Designing a helical minibinder against a bacterial DUF559 protein

The target is a bacterial DUF559 domain-containing protein: MANEDEISRQTREMLIENARRMRKTPTAAEALLWELLRAKQLMGFKFRRQHIIRTFIVDFYCPACKLVVEIDGPIHKRQMDYDREREANLCAMGYQILRFSNQAVINDIGDVISKISSALFKIWVAKIS

The starting design is a 63-residue minibinder: MSEETRRELEEIAEEAAKSFERYRKVLKEFDEKGGQNIEHARREIKRYGRRFFELMDRVLEER

Here is the predicted structure of the unmutated complex.
């Protein structure tokens, strides 16, 4: 059998199955935000949900902008270390990351969309300059 | 790029920035009124999207 890269075949299969499950069973916040991002609604940009980047599954991803959008749950000290390392890895690969709490998505969806739109708008402005 | 083309693109960018700031204000105004209505957000996204694509078409014509 061909040798896999730094991600074992078993780990990759597990990530794929987990991403599929998460797409079928979204949280309320994930479902709400997806309804506004799907179908290129937001300024014509395509978003994907539960997208795999290396060993990470990210909640939402815009390929054209290398933009990751995350909805965070409660954070414990040990998860803070993991989240810090994960974010550092994504940033090193050139991704921009926006994070929102569940409450922000549920209670302040306009502000969430405003901030995501701002990130998309900056990229558009850079392209026309 | 001609000076005229550069000036036209700057004017389009300024119109885009003004339109975008009004869009942001309308989105935040909805949240401040306590509305949780996804349909209102979807409507504003579509309204701004039509304006944004109109401006994008003008950019393509200048290039």
């Amino acid at each position: 059998m061909a040798n896999e890269d730094e991600i074992s075949r078993q780990t990759r299969e597990m990530l794929i199955e987990n991403a599929r499950r998460m797409r079928k069973t979204p949280t309320a916040a994930e479902a709400l935000l997806w309804e506004l991002l799907r179908a290129k609604q937001l300024m014509g940009f395509k978003f994907r949900r539960q997208h795999i980047i290396r060993t990470f599954i990210v909640d939402f991803y815009c390929p054209a902008c290398k933009l990751v959008v995350e909805i965070d749950g409660p954070i414990h000290k040990r998860q803070m270390d993991y989240d810090r390392e994960r974010e550092a890895n994504l940033c090193a690969m050139g991704y921009q990351i926006l994070r929102f709490s569940n409450q922000a998505v549920i209670n302040d969806i306009g502000d969430v969309i405003s901030k995501i739109s701002s990130a998309l708008f900056k990229i558009w402005v850079a392209k026309i300059s | 790029m001609s000076e005229e083309t550069r000036r036209e693109l700057e004017e389009i960018a300024e119109e885009a920035a003004k339109s975008f700031e009004r869009y942001r204000k309308v989105l935040k105004e909805f949240d401040e009124k306590g509305g949780q209505n996804i349909e209102h957000a979807r409507r504003e996204i579509k309204r701004y999207g039509r304006r944004f694509f109109e401006l994008m078409d003008r950019v393509l014509e200048e290039r």

The binder lays two helices across the site. Its first follows the target helix running from Ile109 past Ser117 to the aromatic rings of Phe121 and Trp124. Its second covers the target's Leu32, Glu35 and Leu36 and a loop from Gln41 to Phe45, then reaches Trp124 and Ile128.

Each variant makes changes to the best binder so far, called the template, and is compared with it. All structures and shifts in binding described here are computed predictions, not experimental observations.

The variant p.Ala13Thr ranks far lower than the starting design. In the first helix, Ala13 only grazes target Ile128, whereas threonine rests against target Val125. The second helix gains contacts, but binder Phe20 loses target Phe121, which may outweigh them.

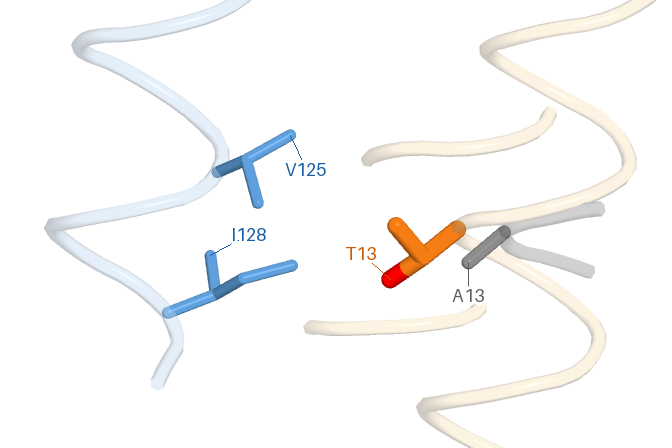
The p.Ala13Thr change near target Val125 and Ile128, with the old side chain gray, the new one orange and target residues blue. Only one of the repeated predictions is pictured each time, with dashes for its possible hydrogen bonds; the text goes by what most predictions agree on, which may be fewer bonds.

The change p.Ile38Glu is predicted to be strongly deleterious. Ile38, early in the second helix, lies against target Leu32 and Leu36, and the variant cannot be placed reliably. A charged carboxylate is probably a poor partner for these leucines.

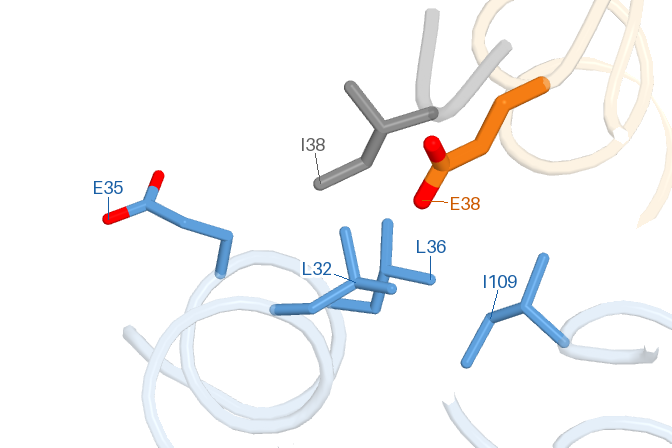
The p.Ile38Glu change, overlaid on the template's pose near target Leu32, Glu35 and Leu36.

With p.Lys28Arg and p.Arg63Leu, the binder is predicted to bind much more weakly. In the template, Lys28 forms a salt bridge with target Asp111, and the terminal Arg63 hydrogen-bonds to the backbone of target Lys127. Arginine preserves the charge at 28, while a leucine side chain cannot hydrogen-bond, but no dependable complex emerges to show which matters.

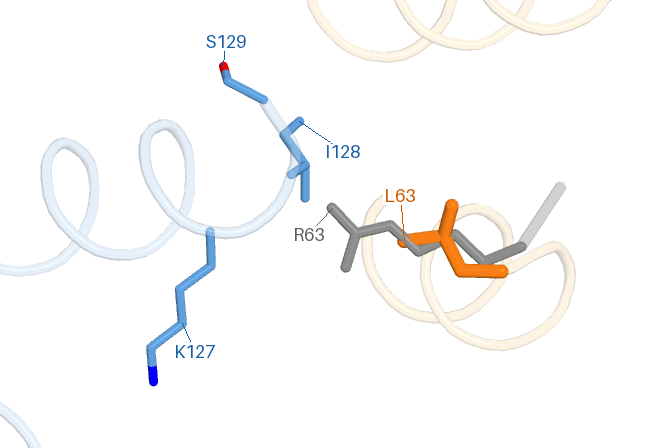
The p.Arg63Leu change, overlaid on the template's pose near target Lys127 and Ile128.

Combining p.Ala17Val, p.Asp31Trp and p.Phe52Leu ranks far lower, leaving the binding mode uncertain. Binder Ala17 only brushes target Phe121, but Asp31 hydrogen-bonds to the backbone of target Gly110 and Asp111, and Phe52 touches target Met43 and Trp124. Aspartate suits the exposed amides at the start of a helix, a role tryptophan is unlikely to fill.

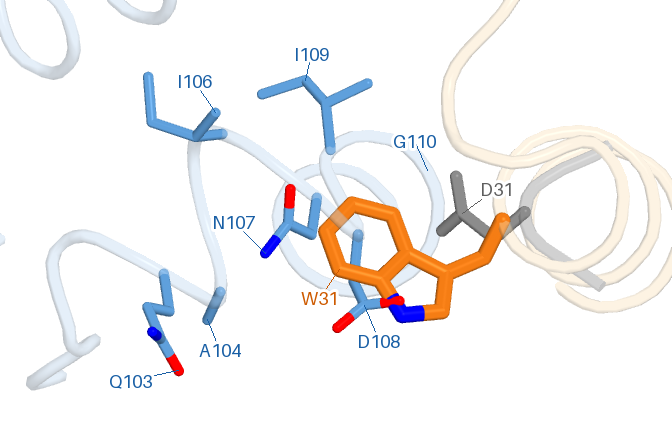
The p.Asp31Trp change, overlaid on the template's pose near target Asp108 and Gly110.

The pair p.Lys28Arg and p.Gly49Ser is predicted to be highly deleterious. One alters the salt-bridge partner of target Asp111, and the other adds a side chain where the second helix has no stable contact. The variant has no trustworthy placement, and the old contacts do not explain so large a drop.

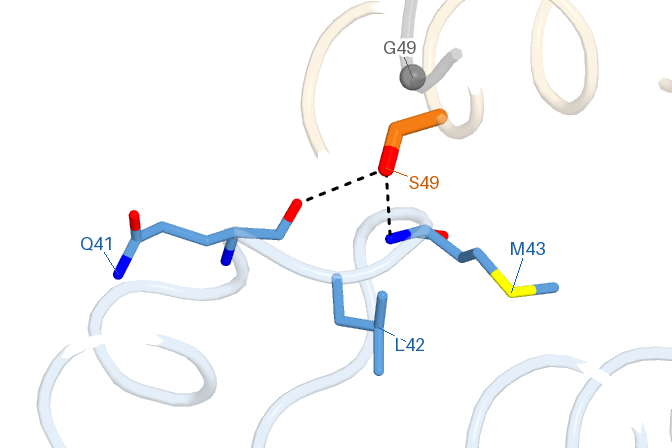
The p.Gly49Ser change beside target Gln41, Leu42 and Met43.

On its own, p.Ile45Phe ranks far lower. Binder Ile45 nestles among target Leu36, Gln41, Leu42 and Ile113, where the two sides of the site meet. With phenylalanine no clear arrangement is found, suggesting that the rigid ring does not fit this hollow.

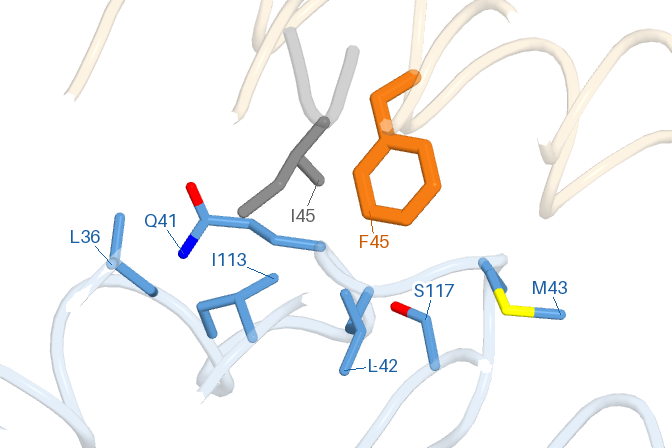
The p.Ile45Phe change among target Leu36, Leu42 and Ile113.

A variant carrying p.Ala17Val, p.Ile38Arg and p.Arg63Trp is predicted to bind far more weakly, and its position is unresolved. It adds bulk near target Phe121 and replaces the arginine bonded to target Lys127. Like p.Ile38Glu, it also puts a charge against target Leu32 and Leu36, so that patch may disfavor either sign.

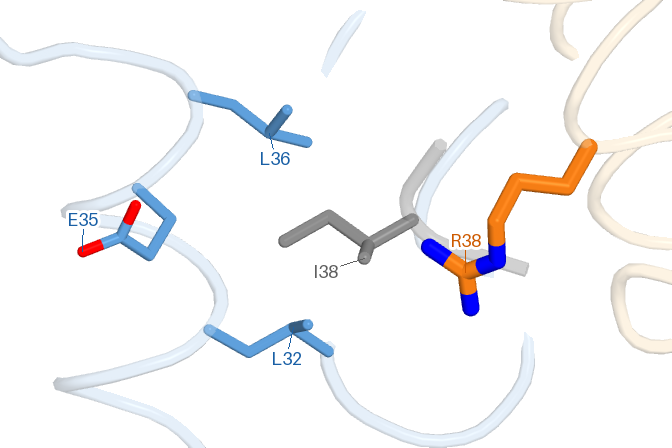
The p.Ile38Arg change, overlaid on the template's pose near target Leu32 and Leu36.

Together, p.Ala16Leu, p.Arg42His and p.Ile45Leu rank much lower and yield no convincing complex. Leucine may crowd target Phe121 and Trp124, where the small Ala16 sits. Mostly neutral histidine is a poor substitute in Arg42's salt bridge to target Glu35, and leucine at 45 presents a different shape to the hollow. Any of these could contribute.

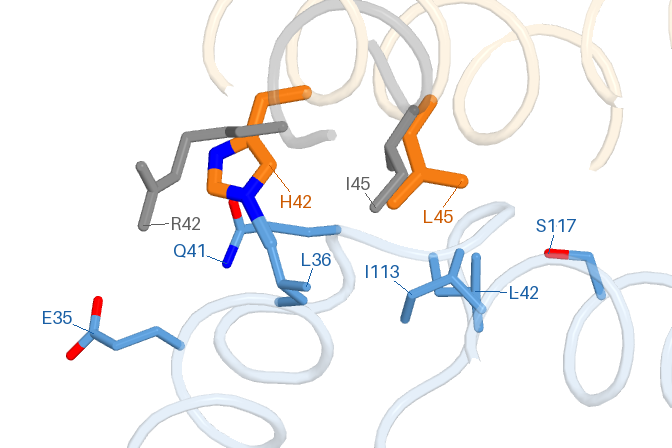
The p.Ile45Leu and p.Arg42His changes near target Glu35, Leu36 and Ile113.

The variant with p.Arg42Lys and p.Phe53Met is predicted to bind more tightly. Lysine keeps the salt bridge to target Glu35, though it loses packing against Leu36 and approaches the target's positive Arg38. Where Phe53 rests on target Gly44, methionine only skims that residue and Met43. Meanwhile binder Phe52 gains target Phe45, and binder Met56 gains target Trp124, so the second helix may be settling better. Both changes enter the template.

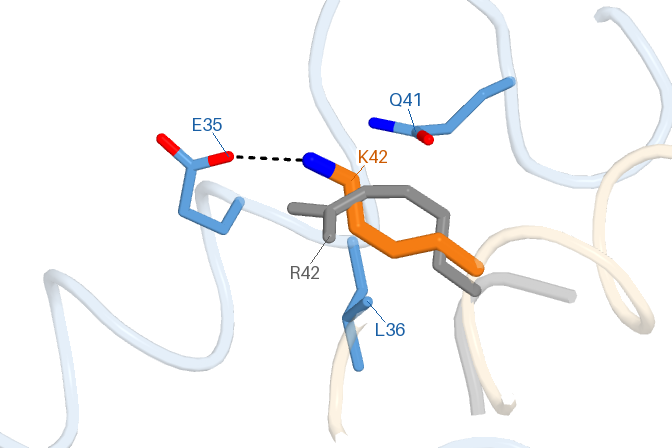
The p.Arg42Lys change beside target Glu35, Leu36 and Gln41.

Adding p.Phe30Ala, p.Ile45Leu and p.Val59Ile is predicted to be strongly deleterious, with no well-defined complex. Alanine removes the ring that meets target Ile109. The other changes reshape side chains fitted into the central hollow and against target Trp124 and Ile128. Staying hydrophobic is apparently not enough.

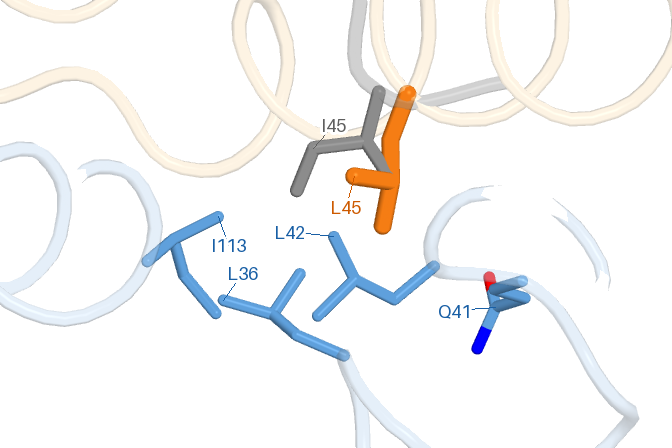
The p.Ile45Leu change among target Leu36, Leu42 and Ile113.

The set p.Phe52Ile, p.Arg58Glu and p.Arg63Leu ranks far lower. Phe52 spans target Met43, Phe45, Phe121 and Trp124, while isoleucine reaches only Phe121. Position 58 makes no lasting contact either way, and Leu63 gives up a hydrogen bond to the backbone of target Ile128. Binder Ile45, Tyr48 and Val59 also lose packing, consistent with an interface loosening around the missing ring.

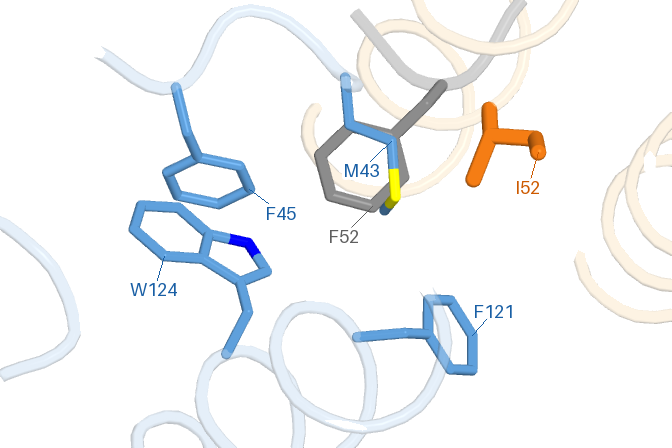
The p.Phe52Ile change among target Met43, Phe45, Phe121 and Trp124.

With p.Phe30Met, p.Tyr48His and p.Arg63Leu, the design is predicted to bind much more weakly and cannot be positioned with confidence. The original residues touch target Ile109, Met43 and Ile128, respectively. Trading large rings for a flexible chain and a smaller, polar ring may cover this nonpolar surface less well.

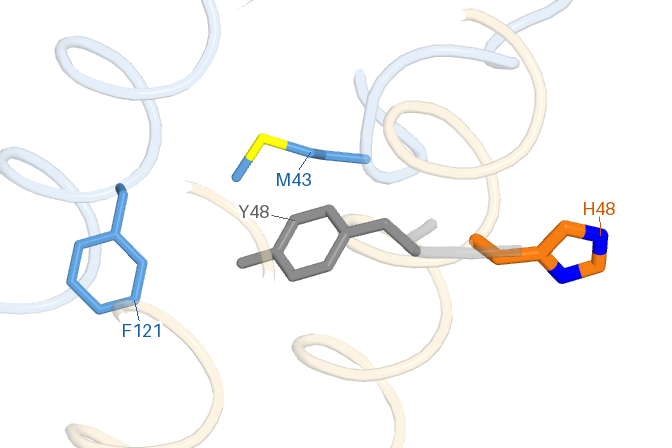
The p.Tyr48His change, overlaid on the template's pose near target Met43 and Phe121.

The combination p.Ala17Val, p.Arg24Phe and p.Tyr48Ser ranks much lower, and its geometry is uncertain. In the template, Ala17 and Arg24 make only glancing contact with target Phe121 and Ser114. The clearest loss is the tyrosine ring against target Met43, though its effect is not isolated.

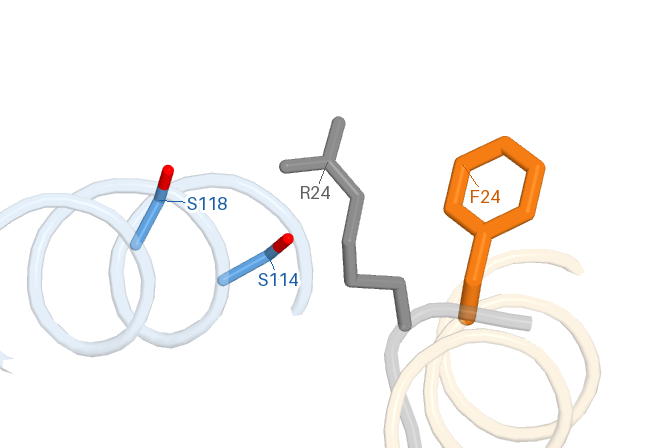
The p.Arg24Phe change, overlaid on the template's pose near target Ser114 and Ser118.

Bringing together p.Ala13Thr, p.Lys28Arg and p.Gly49Ser is predicted to be beneficial. Gly49 hardly reaches target Met43, but serine sits against it and hydrogen-bonds to the backbone of both Gln41 and Met43. A small hydroxyl suits such a close approach to a loop. Binder Thr13 picks up target Val125, binder Met53 closes onto Met43, and position 28 has no stable contact before or after.

All three changes are carried forward, although they rank far lower when split between earlier variants. The difference may come from combining them, or from the binder's new Lys42 and Met53.

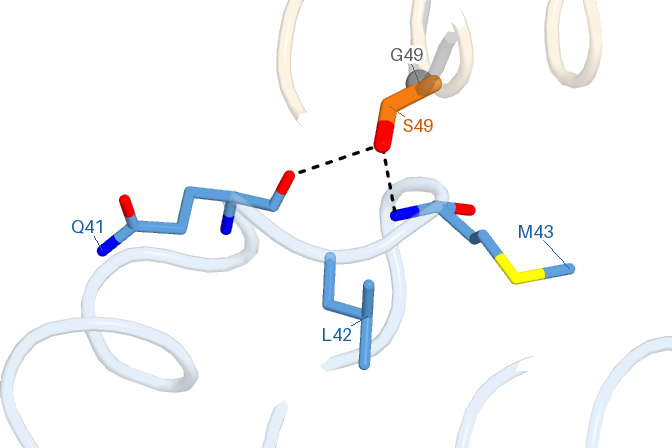
The p.Gly49Ser change alongside target Gln41, Leu42 and Met43.

The pair p.Ile45Val and p.Tyr48His ranks far lower. Valine still occupies the hollow, but residue 48 leaves target Met43 for Ile113, Ser114 and Ser117 as the binder shifts. Binder Ala16 loses target Phe121 and Trp124, and binder Phe20 also loses Phe121. Changes in one helix thus seem to unseat the other.

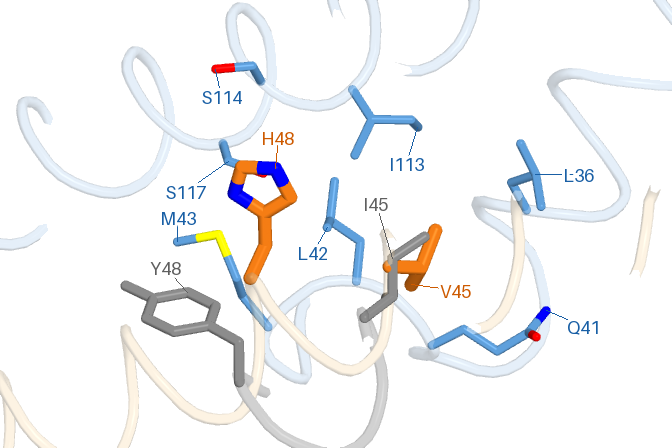
The p.Ile45Val and p.Tyr48His changes with target Leu36, Met43, Ile113 and Ser117.

Introducing p.Leu9Val, p.Ile12Phe and p.Ser49Gln is predicted to be highly deleterious, and no reliable structure of the complex results. Binder Leu9 and Ile12 lie at the fringe, just reaching target Ile128 and Trp124. Glutamine can hydrogen-bond, but may be too long to reproduce serine's fit against the target loop.

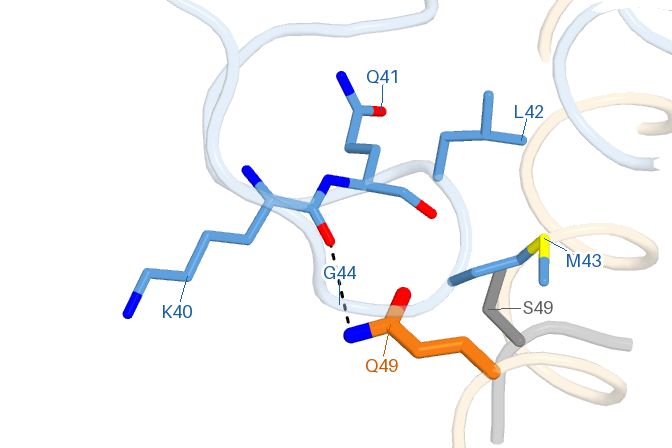
The p.Ser49Gln change beside the target stretch from Lys40 to Gly44.

The variant with p.Leu9Thr, p.Phe20Ile and p.Arg63Ala is predicted to bind far more weakly. Position 9 keeps its faint contact with target Ile128. Isoleucine at 20 retains target Phe121 but loses the ring's reach to Ser117 and Ser118, and Ala63 drops the hydrogen bond to target Ile128. Either loss could matter.

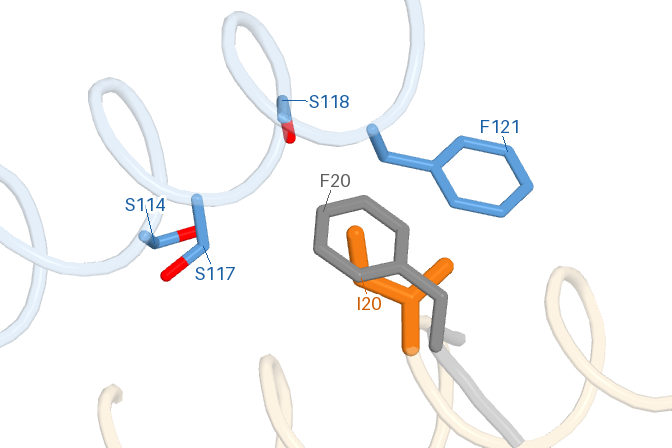
The p.Phe20Ile change near target Ser117, Ser118 and Phe121.

Making p.Tyr23Arg, p.Phe30Leu and p.Phe52Leu at once ranks much lower and leaves the binder without a settled position. Tyr23 hydrogen-bonds to target Ser117, Phe30 brushes target Ile109 and Gly110, and Phe52 sits in the target's aromatic cluster. Removing all these rings probably sacrifices too much fitted surface.

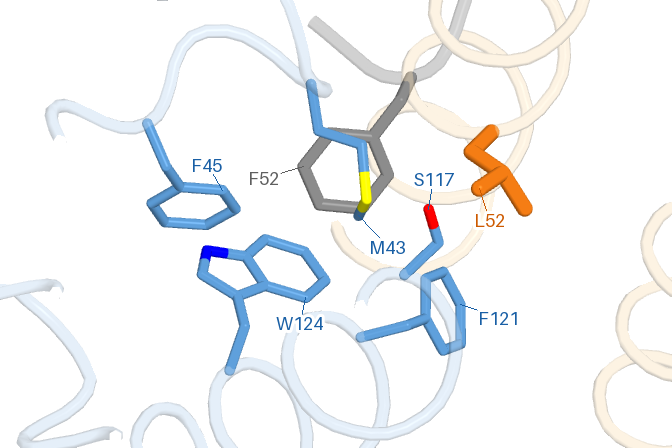
The p.Phe52Leu change among target Met43, Phe45, Phe121 and Trp124.

The single change p.Ala41Leu ranks higher. Alanine at this second-helix position has no consistent contact, while leucine reaches target Leu36 and Ile109. Binder Ile38 gives up Leu36, but bridging the two hydrophobic residues appears to more than compensate. The change joins the template.

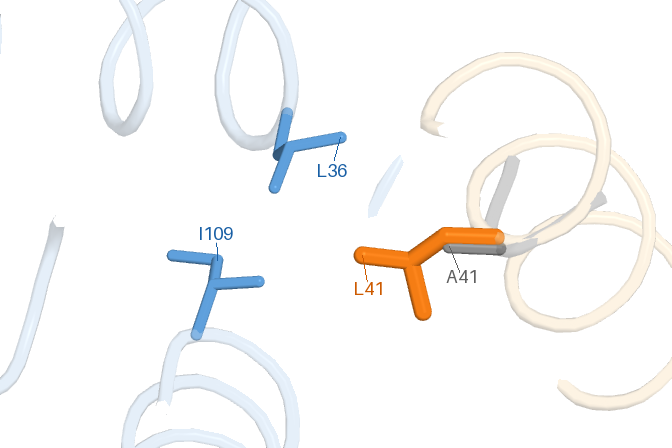
The p.Ala41Leu change with target Leu36 and Ile109.

The best design overall carries p.Ala13Thr, p.Lys28Arg, p.Ala41Leu, p.Arg42Lys, p.Gly49Ser and p.Phe53Met. It ranks far higher than the start, with a confidently modelled interface: MSEETRRELEEITEEAAKSFERYRKVLREFDEKGGQNIEHLKREIKRYSRRFMELMDRVLEER

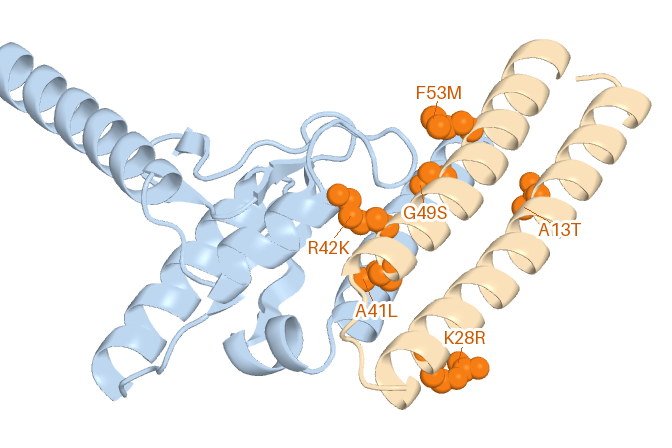
The final complex, with the target pale blue, the binder pale orange and side chains that differ from the start as orange spheres.

For this target, the predictions favor a closely fitted hydrophobic face on the binder's second helix. Ile38 and Leu41 cover target Leu32, Leu36 and Ile109, with Leu41 the only gain traced to a single change. Ile45 fills the central hollow, Tyr48 covers target Met43, and Phe52 joins target Phe45, Phe121 and Trp124. Binder Met53, Met56 and Val59 extend this face. On the first helix, the favored design keeps a small Ala16 and an aromatic Phe20 against target Phe121.

The favored polar residues have specific partners: binder Tyr23 and Arg24 with target Ser117 and Ser114, Asp31 with the backbone of target Gly110 and Asp111, and Lys42 with target Glu35. A short Ser49 bonds to the target loop, though it is favored only alongside the other retained changes.

The predictions argue most directly against glutamate at 38 and phenylalanine at 45. Evidence from combined changes also discourages arginine at 38, other aliphatic shapes at 45, replacing Phe20, Tyr48 or Phe52 with smaller residues, and giving up Arg63. Overall, they favor preserving these contacts while extending small neighbors just far enough to reach the target.